The binder covers a patch of loops, strands and helix on a Nudix hydrolase domain-containing protein from Paenibacillus. Glutamates cluster at one side of this surface, arginines lie at the other, and aromatic rings and prolines offer places to pack.

Target sequence: MPENKLIGAAAILLNEEGHVLVVKHSYGRNNWDLPGGKAEANESARETAEREVFEETGLTVKAGKLTGIYYDPQFDMHHFVFIASVTAGQALPAPSSPEILECRFCPIGELPRPMSDFTYNRIMDAVQGSQELFHMIGPRQWLD

Starting design, a 63-residue minibinder that meets the target mainly through its third helix: MELEKFDRQFEELAEKYPPEMREVLLPLYLKQKEYAVKNGFSKRQFSKVLKEVVWDAEDEVRQ

The two are predicted to dock like this:
């Protein structure tokens, strides 16, 4: 079987106040994360981010600027991160699948815990900028 | 014999790891499987759970 690399994608969705949409997982450590997940067959990274936002939060969005690519050697996966925007009238996000307990727009300076450094860094790279487009994911550090 | 829900997903994942990691993975998997079955997770949703199981197991082995 040929080696298949995995593609993941996530979205940075900012509201008018500059607050970022994060979702709380119902499993594991109940950590906060960006909406996102693994690409399906015949799906671009942009489409993945858009689909996962809809599946997890009910919001319809358009993925725009790519803000970073993060390689996870643990899963041989490249994670693409896009700034996204709501495409139709304002709706409130809501947990829309069983793996999500809560959706929240949070100020950048008041991100909720627990959150991994991977999630935190993707948010900060997108909002504050980064000189590097490509990153390696290291051992996970928790922001409790 | 049919495997229980998610067991094949886990077995395929666990085969990629050395035995000491698998020993840590198994109890973490079983706890998360119980929750995922109870709450009606699909296989795709459970793939997200398994990523966290692997990350949690790595944390335990590293400590």
């Amino acid at each position: 079987m040929p080696e298949n690399k995995l593609i993941g994608a996530a979205a940075i969705l900012l509201n008018e106040e500059g607050h970022v949409l994060v979702v709380k997982h119902s499993y594991g450590r109940n950590n906060w994360d960006l909406p996102g997940g693994k690409a399906e067959a015949n799906e671009s990274a942009r489409e993945t981010a858009e689909r996962e936002v809809f599946e997890e939060t009910g919001l319809t969005v358009k993925a725009g600027k790519l803000t970073g690519i993060y390689y996870d050697p643990q899963f041989d996966m490249h994670h693409f991160v896009f700034i996204a925007s709501v495409t139709a009238g304002q709706a409130l996000p809501a947990p829309s699948s069983p793996e999500i307990l809560e959706c929240r727009f949070c100020p950048i300076g008041e991100l909720p815990r627990p959150m991994s450094d991977f999630t935190y860094n993707r948010i900060m790279d997108a909002v504050q900028g980064s000189q590097e487009l490509f990153h390696m994911i290291g051992p996970r550090q928790w922001l409790d | 014999m049919e495997l229980e829900k998610f067991d094949r997903q886990f077995e395929e994942l666990a085969e990629k790891y050395p035995p000491e990691m698998r020993e840590v993975l198994l109890p973490l998997y079983l706890k998360q499987k119980e929750y995922a079955v109870k709450n009606g997770f699909s296989k795709r949703q459970f793939s997200k759970v398994l990523k966290e199981v692997v990350w949690d197991a790595e944390d335990e082995v590293r400590q």

All structures and binding outcomes described here come from computation, and none has been measured.

## Design 1

What follows from K48D and W55I, both on helix 3? Predicted affinity falls sharply. In the starting design, binder Lys48 forms salt bridges with target Glu52, Glu56 and Glu99, while binder Trp55 rests against target Phe75, Ile137 and Arg140. The variant cannot be placed reliably. Aspartate would probably be repelled by those glutamates, but either substitution could contribute.

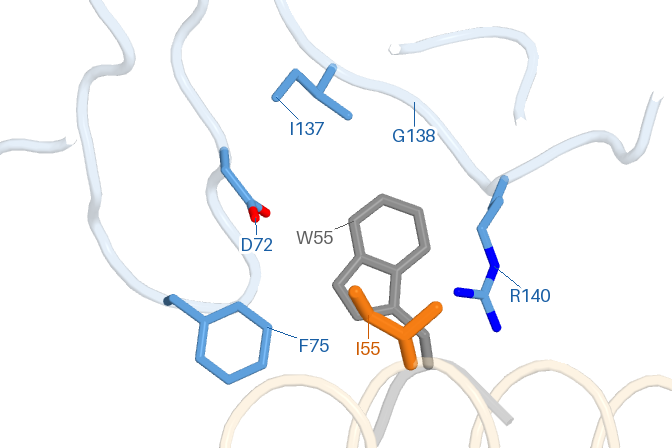
W55I laid onto the earlier pose near target Phe75, Ile137 and Arg140, with the old side chain gray, the new one orange and target residues blue. Dashes in these pictures mark polar contacts in a single prediction; the text counts only contacts that most of the models share.

## Design 2

What if K48D is paired with R44K? This design scores far below the start and has no dependable pose. Binder Arg44, a helical turn from position 48, originally pairs with target Glu40 and Glu55. Lysine keeps that positive charge, so the reversal at 48 is the likelier cause.

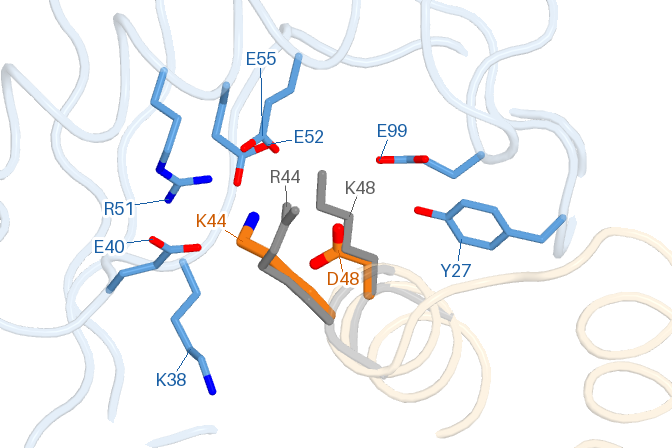
K48D and R44K laid onto the earlier pose near target Glu40, Glu52, Glu55 and Glu99.

## Design 3

How do R44L and D59Y, at opposite ends of helix 3, fare? They bring a large predicted loss and an uncertain placement. Leucine cannot keep the salt bridges of binder Arg44, and tyrosine lacks the charge that links binder Asp59 to target Arg29 and Arg140. Their effects cannot be separated here.

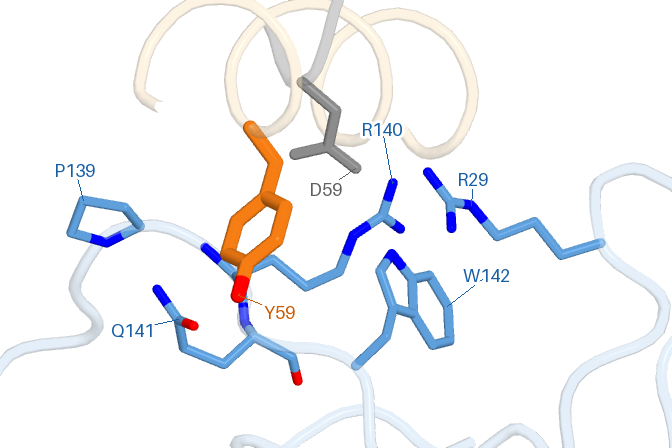
D59Y laid onto the earlier pose near target Arg29, Arg140 and Trp142.

## Design 4

What do K51E and W55I do together? The design is predicted to bind more weakly than the start. Binder Lys51 and Trp55 both lean on target Phe75, so shortening both may leave that ring less covered, though there is no trustworthy pose to confirm it.

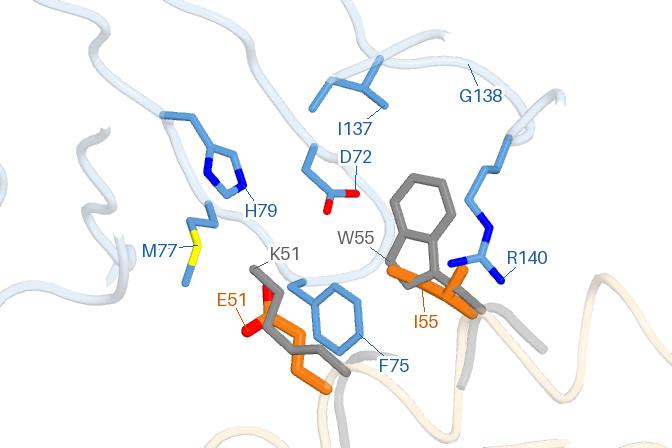
K51E and W55I laid onto the earlier pose near target Phe75, Met77 and Arg140.

## Design 5

What happens with K48P and K51M? The modelled interface deteriorates badly, leaving no settled pose. Methionine could plausibly keep the contact with target Phe75. Proline, however, removes the charge facing the target's glutamates and tends to disrupt a helix.

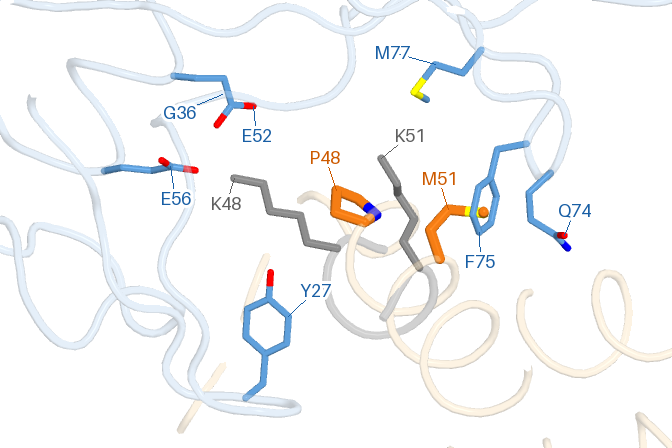
K48P and K51M laid onto the earlier pose near target Glu52, Glu56 and Phe75.

## Design 6

What comes of Q32E on helix 2 and E52Q on helix 3? Predicted affinity rises, and this becomes the current lead. Binder Glu32 keeps the hydrogen bond to the backbone of target Gly28. Binder Gln52 gives up a salt bridge with target Arg140, stays against target Tyr27 and adds packing with target Trp142, while binder Phe41 leaves that tyrosine. A neutral amide may suit these aromatic surroundings, but neither substitution is tested alone.

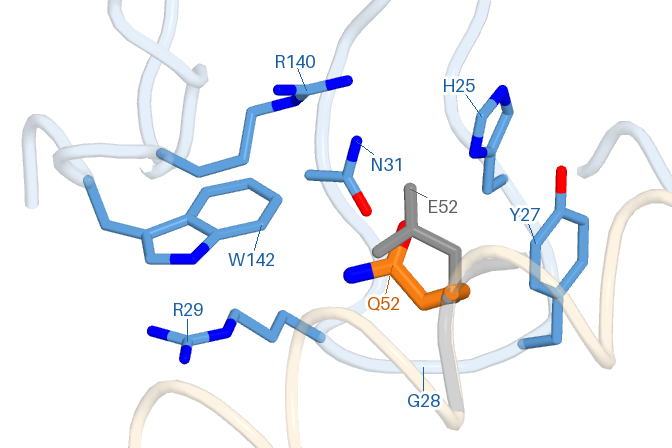
E52Q beside target Tyr27, Arg140 and Trp142.

## Design 7

How does the current lead respond to W55I and D59W? The modelled interface improves, and both are carried forward. Binder Ile55 still covers target Phe75 and Arg140. Binder Trp59 trades a salt bridge with target Arg29 for packing against target Gln141 and Trp142. Its broad ring may outweigh contacts lost elsewhere, including that of binder Gln52 with target Trp142.

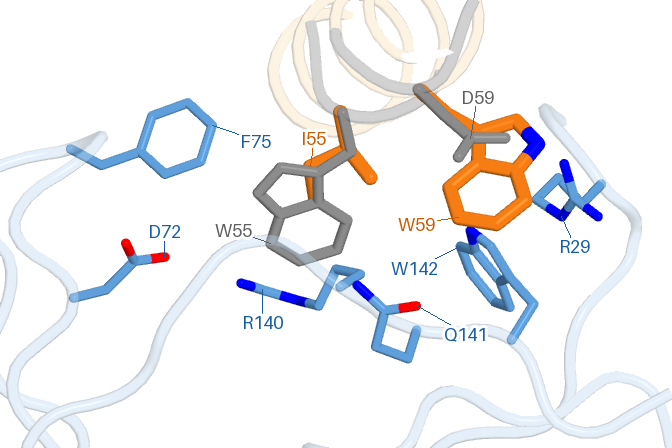
W55I and D59W beside target Phe75, Arg140, Gln141 and Trp142.

## Design 8

What about Y17W, in a binder loop, with R44V? The design scores far below the current lead and cannot be positioned with confidence. Binder Tyr17 only grazes target Gln74 and Phe75, whereas binder Arg44 bridges to target Glu40 and Glu55. As with R44L, losing that charge is a plausible cause.

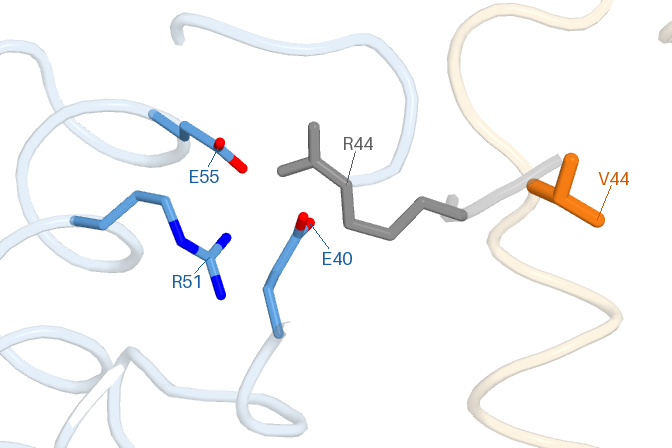
R44V laid onto the earlier pose near target Glu40, Arg51 and Glu55.

## Design 9

Where do G40D, in a loop, and Q45K, on helix 3, take the design? Predicted affinity falls. Binder position 40 makes no lasting contact in either form. Binder Lys45 gains salt bridges with target Glu52, Glu55 and Glu99 but loses the glutamine's packing against target Pro98. That packing may matter more than extra charge pairs, although the contacts do not settle the cause.

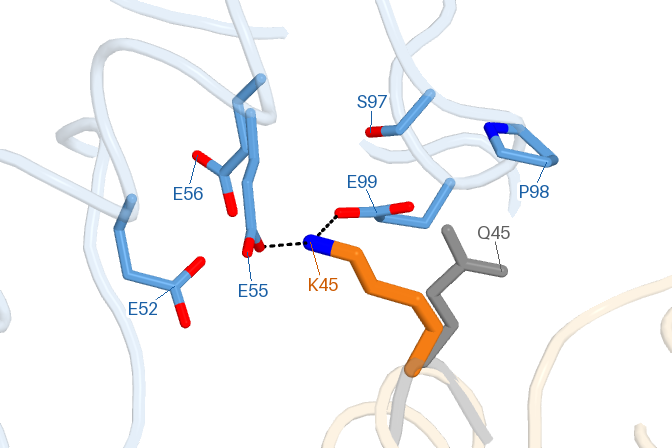
Q45K beside target Glu52, Glu55, Pro98 and Glu99.

## Design 10

What is the effect of D56L and E58N, late in helix 3? The result is a large predicted loss, with no reliable pose. In the current lead, binder Asp56 lies against target Arg29 and binder Glu58 hydrogen-bonds to target Gln74. Removing both acids may weaken attraction to the target's arginine-bearing side.

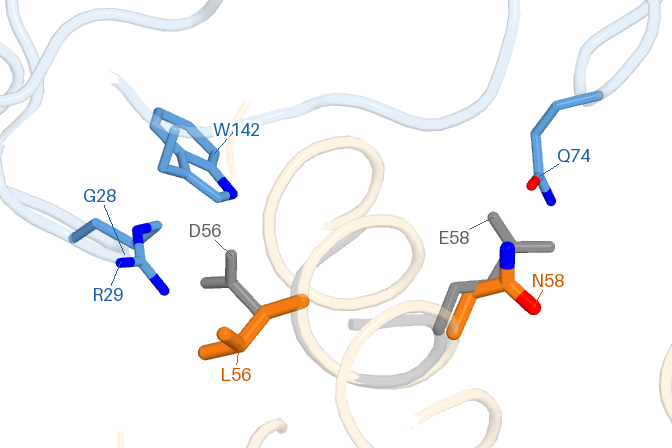
D56L and E58N laid onto the earlier pose near target Arg29 and Gln74.

## Design 11

How do Q45I and K51E compare with the current lead? The design is predicted to bind more tightly and takes its place. Binder Ile45 keeps the packing against target Pro98 and Glu99, offering a nonpolar partner to the proline ring. Binder Lys51 sat near the like charge of target Arg140; Glu51 instead pairs with target Lys38 while staying on target Phe75. K51E was part of a predicted loss in design 4, so its value may depend on the accompanying residues.

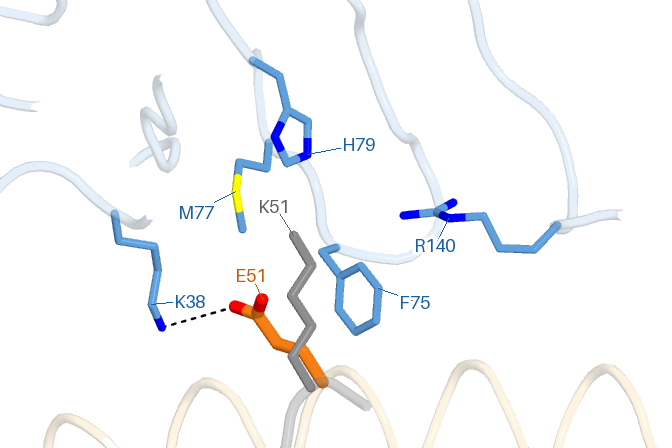
K51E beside target Lys38, Phe75 and Arg140.

## Design 12

What do V54F and D56N bring? Predicted affinity falls steeply. Binder Val54 touches target Gln74 and Phe75, but the bulkier phenylalanine keeps only Phe75. Binder Asn56 stays against target Arg29, now without a complementary charge. Contacts also shift farther away, with binder Arg44 losing target Glu40 and binder Arg62 losing target Pro139, which suggests that the helix sits differently.

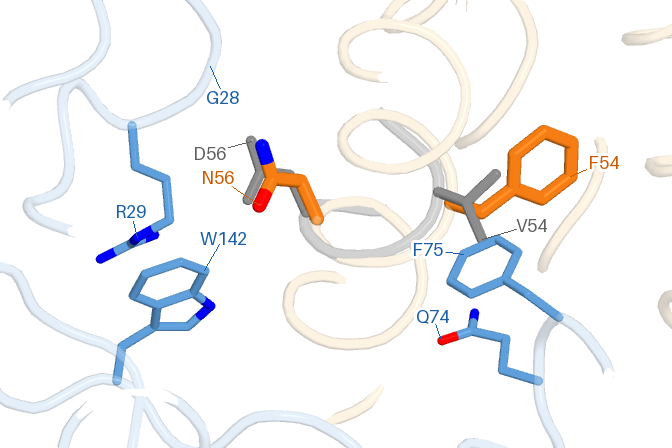
V54F and D56N beside target Arg29, Gln74 and Phe75.

## Design 13

What results from E32K with E51D? The modelled interface deteriorates greatly. Binder Glu32 lies against target Tyr27 and hydrogen-bonds to the backbone of target Gly28, whereas lysine hardly brushes that glycine. Binder Asp51 retains target Lys38 and Phe75, so position 32 is the stronger suspect, perhaps because lysine is unwelcome near target Arg29.

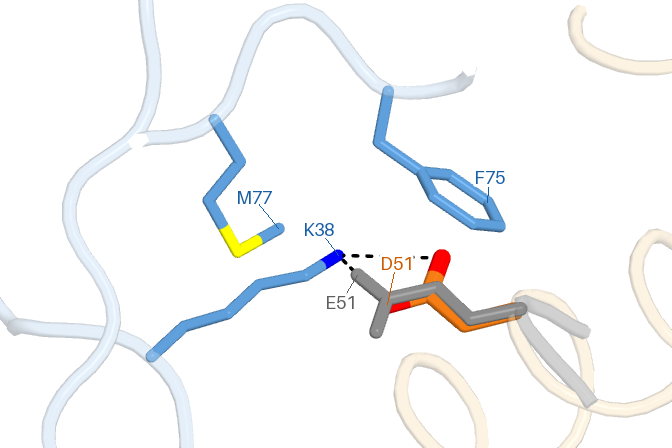
E51D beside target Lys38, Phe75 and Met77.

## Design 14

How do E12A, on helix 1, and R44K fare? Predicted affinity is about unchanged, and the current lead stays. Binder position 12 has no steady contact before or after. Binder Lys44 preserves the salt bridge with target Glu40 and adds one with target Glu55, though it approaches the positive target Arg51. Either positive side chain appears to serve here.

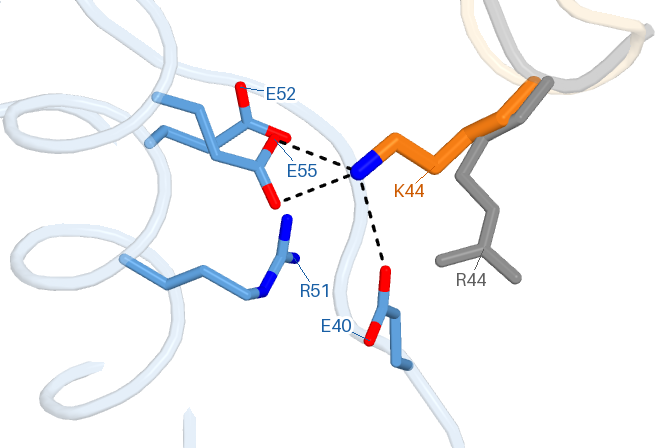
R44K beside target Glu40, Arg51 and Glu55.

## Design 15

What happens when K48E accompanies V54I? The design scores far below the current lead. Binder Glu48 loses the lysine's salt bridges and its hydrogen bond to the backbone of target Gly36. The binder shifts, and neither new residue holds a contact. Repulsion from the target's glutamates is a likely cause, echoing K48D.

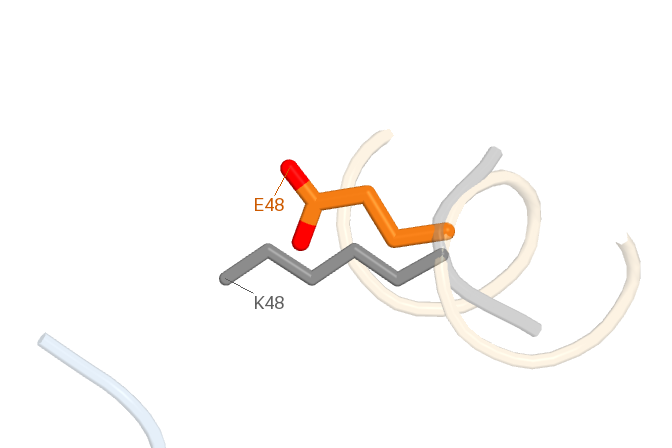
K48E, with the old binder laid onto the new pose.

## Design 16

What follows from Y35N, on helix 2, and W59Y? The design scores about level with the current lead, which is retained. Binder Asn35 replaces packing against target Ser26 with a hydrogen bond to its backbone. Binder Tyr59 keeps target Trp142 but loses target Gln141, while binder Asp56 regains a salt bridge with target Arg29. These exchanges may roughly cancel.

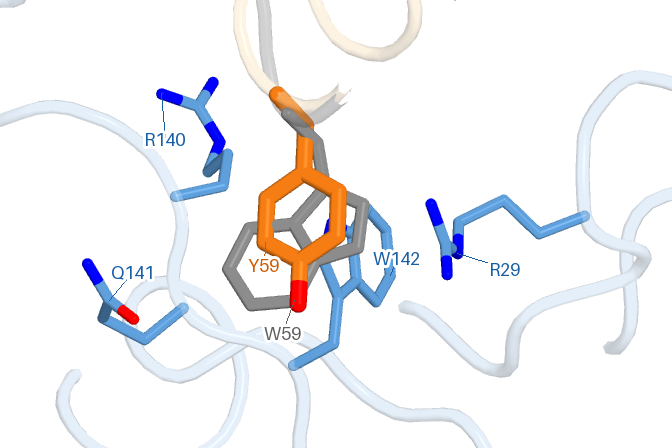
W59Y beside target Arg29, Gln141 and Trp142.

## What the predictions favor

The best design overall is design 11, which carries Q32E, Q45I, K51E, E52Q, W55I and D59W. It scores far above the start, and its interface is modelled with confidence.

Final sequence: MELEKFDRQFEELAEKYPPEMREVLLPLYLKEKEYAVKNGFSKRIFSKVLEQVVIDAEWEVRQ

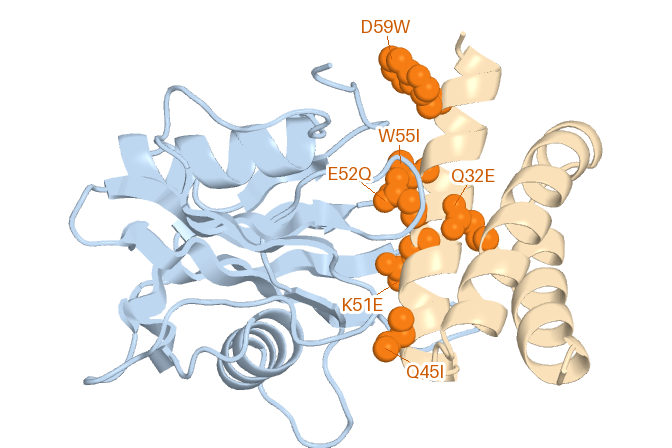
The whole final complex, with the target pale blue, the binder pale orange and side chains that differ from the start as orange spheres.

The predictions favor a third helix whose charges complement the target's. On the binder, that means lysine at 48 for target Glu52, Glu56 and Glu99, and arginine or lysine at 44 for target Glu40. In the final setting, it also means glutamate at 51 for target Lys38 and aspartate at 56 beside target Arg29.

For packing, they favor isoleucine at binder position 45 against target Pro98, compact valine and isoleucine at 54 and 55 around target Phe75, and an aromatic ring at 59 against target Trp142. Binder Glu32 and Gln52 together suit the loop around target Tyr27.

They disfavor an acid or proline at binder position 48, a nonpolar residue at 44, lysine at 32 or 45, a bulky ring at 54, and loss of the acid at 56. Because the substitutions come in pairs, each of these preferences remains an inference.